Engineer: What is the target?

Analyst: A DUF4314 domain-containing protein from Schlesneria, possibly just one domain of it. The site spans strands and loops, mixing charged and hydrophobic side chains.

Engineer: The target sequence is MARKKASGGLEGKRIRVRDGVTSPEFADVSFGGWTGVVTEVTGKPPSLKLVIEWDGETLGKMPRDYVTRCESQQLFYQMACLNEADVELLG

The starting nanobody, numbered sequentially, is QVQLQESGGGLVQPGGSLRLSCAASGTDNRLVAVGWYRQAPGKERELVASIISRDKLNYAESVEGRFTISRDNVKNTLYLQMNSLKPEDTAMYYCRDYVDPSWGQGTQVTVSS

A model of the two together, with the target as the first chain:
């Protein structure tokens, strides 16, 4: 069974954020268990960075406080950028 | 560390056009999740346009239909095409990289009425 390369195989994939990962913007906000789709990959191995768009399930459960804090600082709560090591592939 | 440099601002008459550029250096990361913001004197910085994914472009209501955000992955440069400029568009314009959060130094756009 052929294994996809990490950088070339990640775009379009669904992911779950690993337990213990917090928002790079707000260290008190846990992203653990959040799910979404990788829209772009940048950086170089072993330090790939993923642009993640949160799915409807995550947006529906997202803490209102986090949304408000993002909006007050002109940040997007609909996406985040995380290290490849912070997530696990789904399916 | 990422360094962002805006350019392309200037003085223009109402109804005119400008194209802003934002070049990134000091990083191996391409500009993939990026945005343009503006700040008029005495006001808070506000979002103008963003690319959060290859297929997701966002615009402030006040500029939709007049401004177009784009990026060139080969040159690693973010652009903002501004058409039908209004005096209300007068501001310092900044680009932002969401992958490695940082701000550029800004480029002034002045639309004389």
């Amino acid at each position: 069974m052929a294994r996809k390369k990490a950088s070339g195989g990640l775009e379009g994939k669904r992911i779950r954020v690993r337990d213990g990962v917090t928002s790079p913007e707000f260290a008190d906000v846990s992203f653990g268990g959040w799910t979404g789709v990788v829209t772009e990959v940048t950086g170089k191995p072993p330090s790939l960075k993923l642009v993640i768009e949160w799915d409807g399930e995550t947006l529906g459960k997202m803490p209102r406080d986090y949304v408000t804090r993002c909006e007050s600082q002109q940040l997007f709560y609909q996406m985040a950028c995380l290290n490849e090591a912070d997530v696990e592939l789904l399916g | 560390q990422v360094q962002l440099q805006e350019s392309g601002g200037g003085l223009v008459q109402p109804g005119g056009s400008l194209r802003l550029s934002c070049a990134a250096s000091g990083t191996d990361n391409r500009l993939v999740a990026v945005g343009w913001y503006r700040q008029a004197p005495g006001k808070e910085r506000e979002l103008v346009a963003s690319i959060i994914s290859r297929d997701k472009l966002n615009y402030a209501e006040s500029v939709e239909g007049r401004f177009t955000i784009s990026r060139d992955n080969v040159k690693n440069t973010l652009y903002l095409q501004m058409n039908s400029l209004k005096p209300e568009d007068t501001a310092m314009y900044y680009c932002r990289d969401y992958v490695d959060p940082s701000w550029g130094q800004g480029t002034q756009v002045t639309v004389s009425s």

Analyst: All structures and outcomes here are computed predictions about the interface, not measurements.

Engineer: The first trial makes A33W and P101I. Binder Ala33 in CDR1 grazes target Val51, Met79 and Cys81; Pro101 in CDR3 grazes target Glu25.

Analyst: The modelled interface improves greatly, making this the running best. Trp33 packs against those three plus target Phe76 and Ala80, and Ile101 against target Pro24 and Glu25. Fuller packing probably outweighs two lost salt bridges to target Glu40, though the edits share credit.

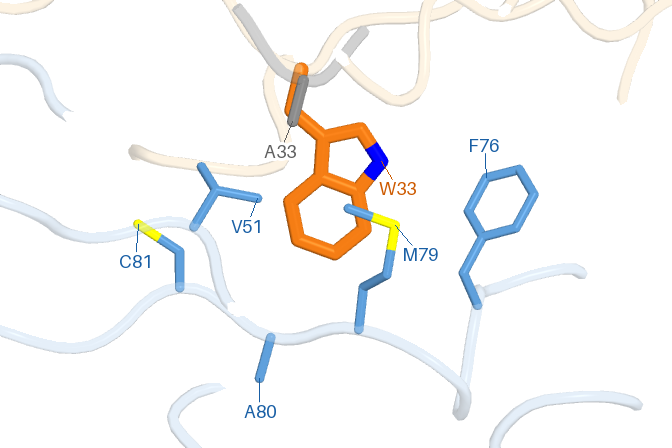
A33W beside target Val51, Phe76, Met79, Ala80 and Cys81, with the old side chain gray, the new orange and the target blue. In every panel, a dashed line is a polar contact in that particular model; the description keeps to bonds found in a majority of the models.

Engineer: Next come N29S, W33A, D55R and I101P, reversing both edits. Binder Asn29 contacts target Thr42 and hydrogen-bonds to Gly43's backbone; Asp55 has no steady partner.

Analyst: A large predicted loss. Ala33 keeps only target Val51, Ser29 and Pro101 make glancing contacts, and Arg55 finds nothing. Reduced packing is the likely cause.

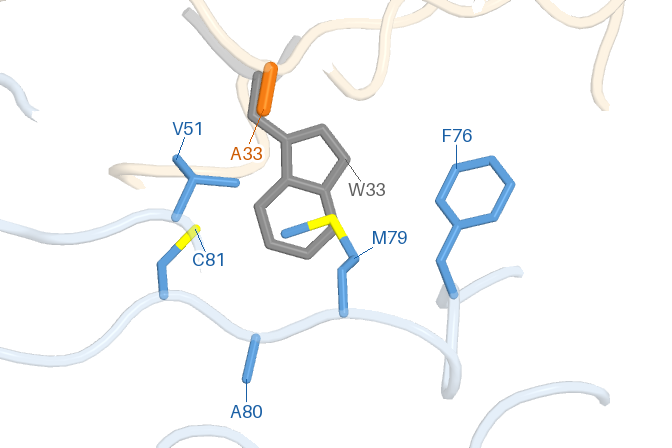
W33A with target Val51, Phe76, Met79, Ala80 and Cys81.

Engineer: What about R54K and V99A? Binder Arg54 in CDR2 pairs with target Glu11 and hydrogen-bonds to Glu40; Val99 in CDR3 rests against target Lys49 and Cys81.

Analyst: Predicted affinity decreases sharply. Lys54 retains the Glu11 bridge, while Ala99 touches Cys81 and makes a backbone hydrogen bond to Lys49. Alanine may leave that spot underfilled.

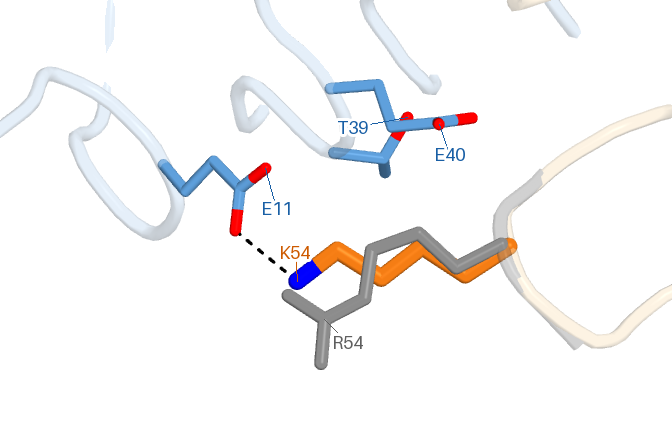
R54K with target Glu11, Thr39 and Glu40.

Engineer: Now R54K joins R30K, V34A and K56R. Binder Arg30 hydrogen-bonds to target Val41 and Thr42, Val34 has no steady contact, and Lys56 pairs with target Glu53.

Analyst: The modelled interaction gets stronger, and all four carry forward. Lys30 keeps the Thr42 bond, both salt bridges persist, and Lys54 packs against target Glu40. Such similar contacts hardly explain the gain, but it implicates V99A in the previous loss.

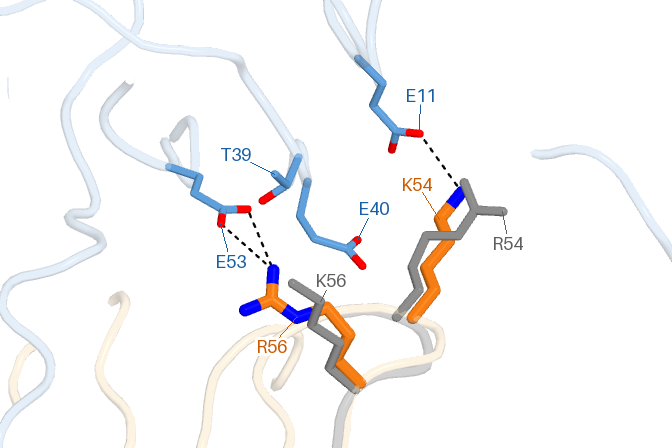
R54K and K56R with target Glu11, Thr39, Glu40 and Glu53.

Engineer: And K30R, W33A, R56K and I101P together? These binder positions hold target Thr42, the patch around Met79, Glu53 and the Pro24 loop, respectively.

Analyst: The modelled interface deteriorates badly. None of the four keeps a steady contact. Removing two hydrophobic anchors plausibly unsettles the whole pose.

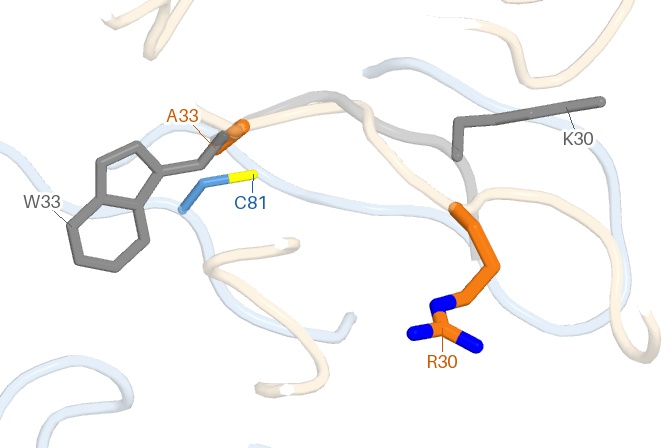
W33A and K30R near target Cys81, with the old binder overlaid on the new pose.

Engineer: Then N29G, S53V, R96M and I101L. Binder Asn29 holds target Thr42 and Gly43, Ser53 brushes Glu40, Arg96 pairs with Glu25, and Ile101 contacts Pro24 and Glu25.

Analyst: That brings a predicted loss. Leu101 preserves the packing and Val53 touches lightly, but Gly29 loses the hydrogen bond and Met96 the salt bridge. Either missing polar contact could be responsible.

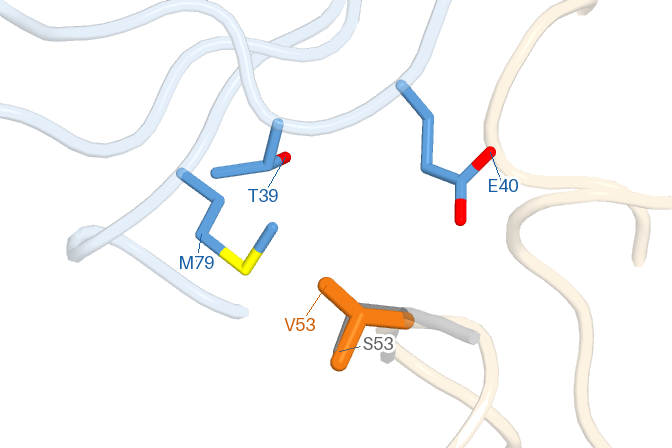
S53V with target Thr39, Glu40 and Met79.

Engineer: How does V99L fare alone? The binder's valine sits against target Lys49 and Cys81.

Analyst: The modelled interaction gets much weaker. Leucine keeps both neighbors, but binder Trp33 loses target Val51 and Phe76, and binder Leu47 also loses Phe76. The longer side chain seems to disturb the surrounding fit.

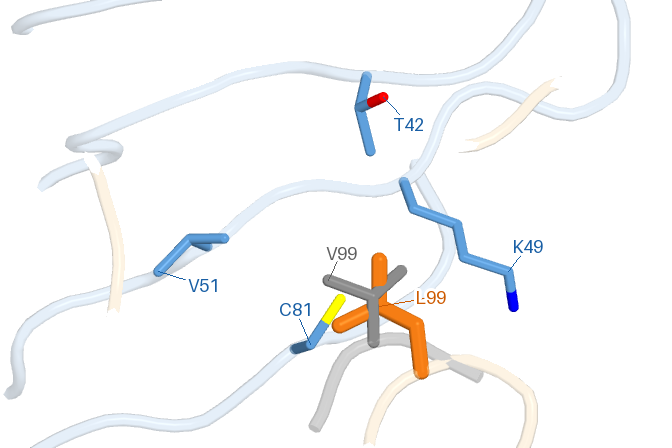
V99L with target Thr42, Lys49, Val51 and Cys81.

Engineer: What of S53R with R96L? Binder Ser53 skims target Glu40, and Arg96 bridges to target Glu25.

Analyst: Predicted affinity decreases steeply. Arg53 gains bridges to target Glu11 and Glu40, but binder Lys54 loses Glu11, binder Ile52 loses target Phe76, and Leu96 loses Glu25. The new charge pairs may merely displace existing contacts.

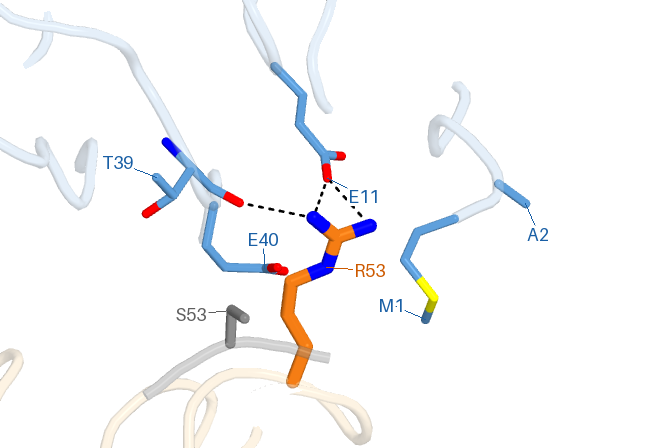
S53R with target Met1, Ala2, Glu11, Thr39 and Glu40, the old binder overlaid on the new pose.

Engineer: Next are S50K, S53G, Y98H and V99I. Binder Ser50 contacts target Phe76, Ser53 brushes Glu40, Tyr98 covers Leu75 and Phe76, and Val99 meets Lys49 and Cys81.

Analyst: The predicted loss is large. Ile99 keeps its partners, but Lys50 scarcely reaches Phe76, and His98 and binder Leu47 lose it. Weaker packing around that ring is one likely contributor.

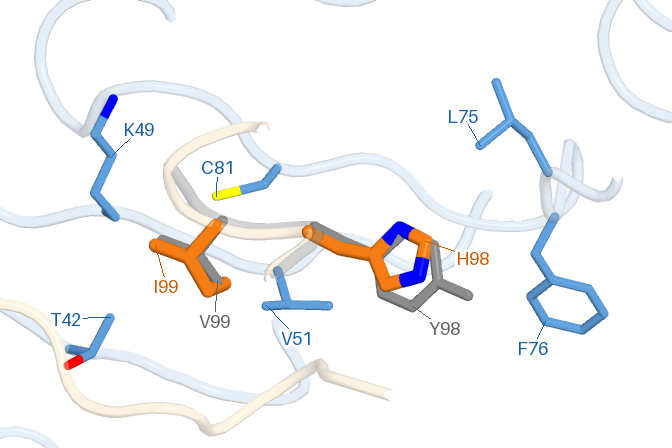
V99I and Y98H with target Thr42, Lys49, Val51, Leu75, Phe76 and Cys81.

Engineer: And S53T with V99T, at the binder positions facing target Glu40 and the Lys49–Cys81 pair?

Analyst: The modelled interface deteriorates markedly. Thr53 still just brushes Glu40; Thr99 touches Cys81 and makes a backbone hydrogen bond to Lys49. Threonine resembles valine in shape, so its polarity may be the problem, though neither edit is isolated.

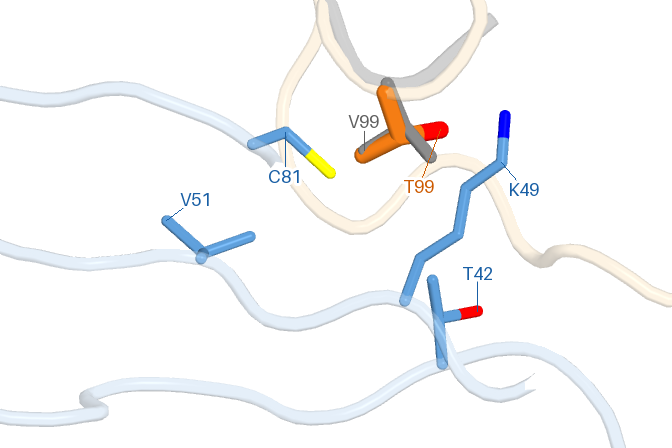
V99T with target Thr42, Lys49, Val51 and Cys81.

Engineer: Now W33F. The binder's tryptophan spans target Val51, Phe76, Met79, Ala80 and Cys81.

Analyst: Predicted affinity is essentially unchanged, and the running best keeps tryptophan. Phenylalanine retains Val51, Phe76 and Met79, so a smaller aromatic ring apparently covers enough.

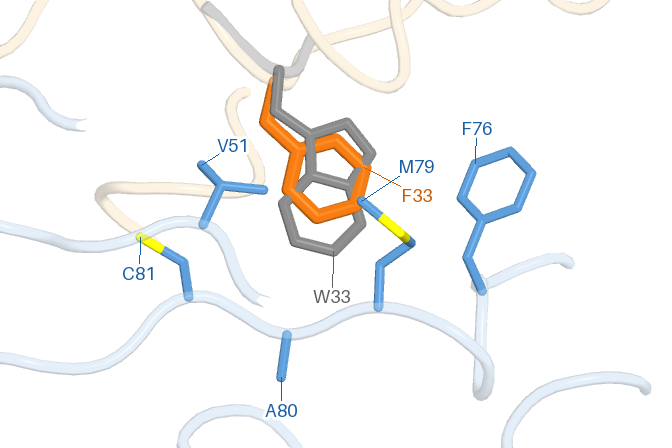
W33F with target Val51, Phe76, Met79, Ala80 and Cys81.

Engineer: What does S50A do? Binder Ser50, in CDR2, lies against target Phe76.

Analyst: It gives a predicted gain and joins the running best. Alanine keeps that contact, while binder Asn58 now packs against Phe76 and binder Tyr37 against target Gln74. Dropping the hydroxyl probably suits the nonpolar ring.

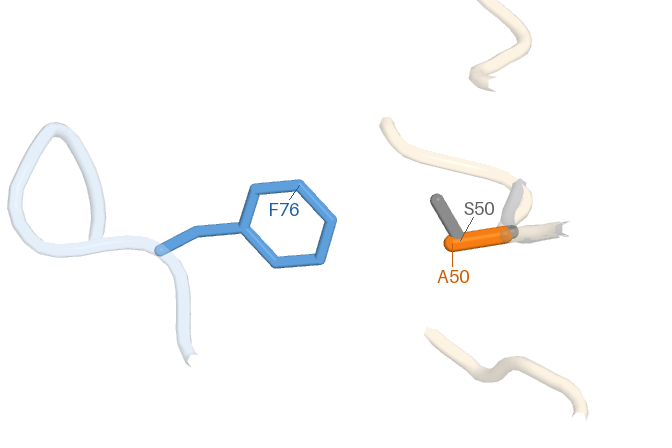
S50A with target Phe76.

Engineer: And R56G, where the binder's arginine pairs with target Glu53?

Analyst: The modelled interaction stays about level, and Arg56 remains. Glycine makes no steady contact, suggesting the bridge adds little, perhaps because water competes for those charges.

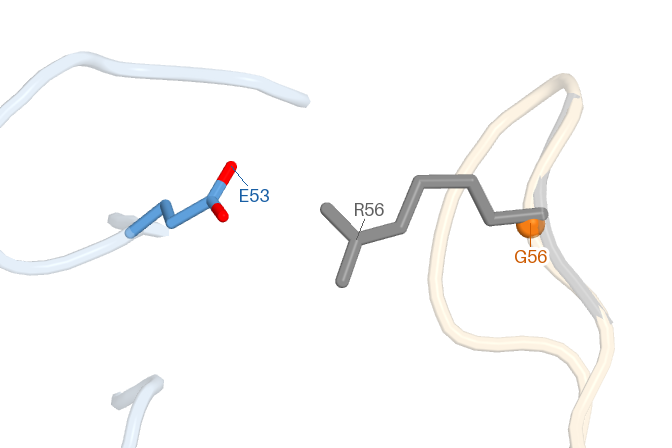
R56G with target Glu53.

Engineer: Then W33L, replacing the binder's ring over the patch around target Met79?

Analyst: Predicted affinity decreases substantially. Leucine holds only Met79, and binder Lys54 loses target Glu40. Since phenylalanine is tolerated, the patch seems to need a broad, flat ring beyond simple hydrophobicity.

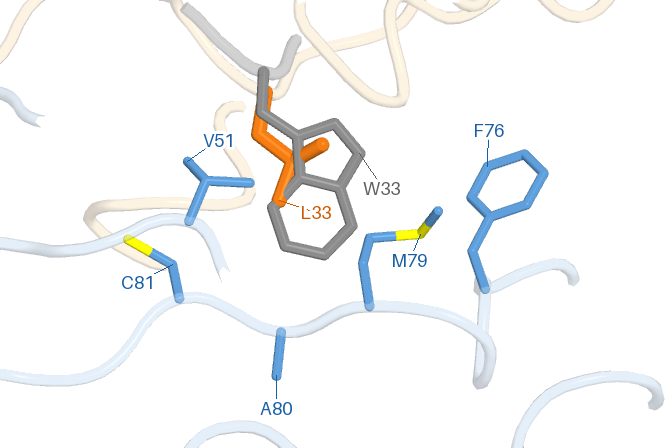
W33L with target Val51, Phe76, Met79, Ala80 and Cys81.

Engineer: What about D28E and I101P? Binder Asp28 in CDR1 pairs with target Lys44, and Ile101 lies against target Pro24 and Glu25.

Analyst: The modelled interaction gets weaker. Glu28 preserves the bridge, whereas Pro101 only grazes Glu25, making lost packing the likelier cause.

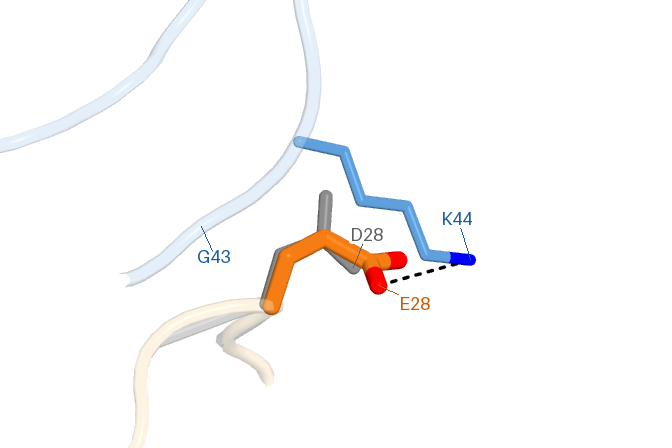
D28E with target Gly43 and Lys44.

Engineer: And N29E with K30D? Binder Asn29 hydrogen-bonds to target Gly43, and Lys30's backbone to target Thr42.

Analyst: The modelled interface deteriorates. Asp30 keeps its bond; Glu29 trades the Gly43 bond for a bridge to target Lys49. Binder Asn58 and Tyr98 also lose target Phe76 and Leu75, respectively. The new bridge apparently cannot compensate.

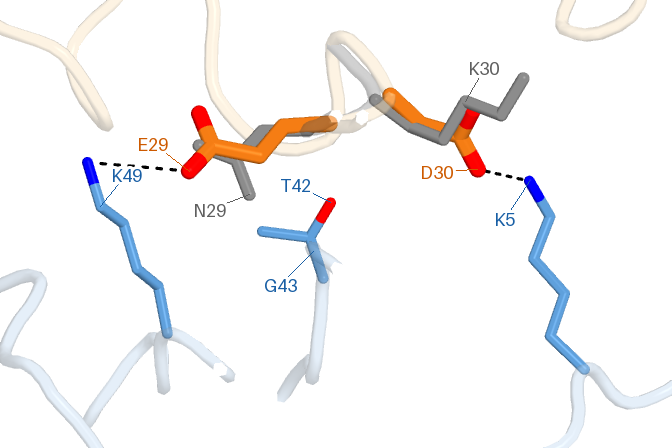
N29E and K30D with target Lys5, Thr42, Gly43 and Lys49.

Engineer: Which design is best overall?

Analyst: The one carrying R30K, A33W, V34A, S50A, R54K, K56R and P101I, a large predicted gain over the start with a confidently modelled interface: QVQLQESGGGLVQPGGSLRLSCAASGTDNKLVWAGWYRQAPGKERELVAAIISKDRLNYAESVEGRFTISRDNVKNTLYLQMNSLKPEDTAMYYCRDYVDISWGQGTQVTVSS

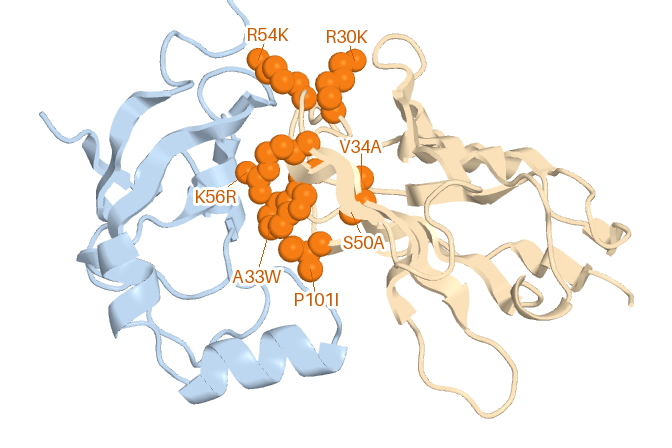
The final complex, with the target pale blue, the binder pale orange and changed side chains as orange spheres.

Engineer: What does this target want from a binder?

Analyst: The predictions chiefly favor close hydrophobic packing: an aromatic at binder position 33 over target Val51, Phe76 and Met79; alanine at 50, with binder Leu47, Ile52 and Tyr98, around target Phe76; and valine at 99 against target Lys49 and Cys81.

Less directly, they favor isoleucine at binder 101 against target Pro24, asparagine at 29 for Gly43's backbone, and positive charges at 54 and 96 for Glu11 and Glu25. The bridge from binder 56 looks optional.

They disfavor alanine or leucine at binder 33, leucine and probably other replacements at 99, proline at 101, and new salt bridges that come at the expense of existing packing.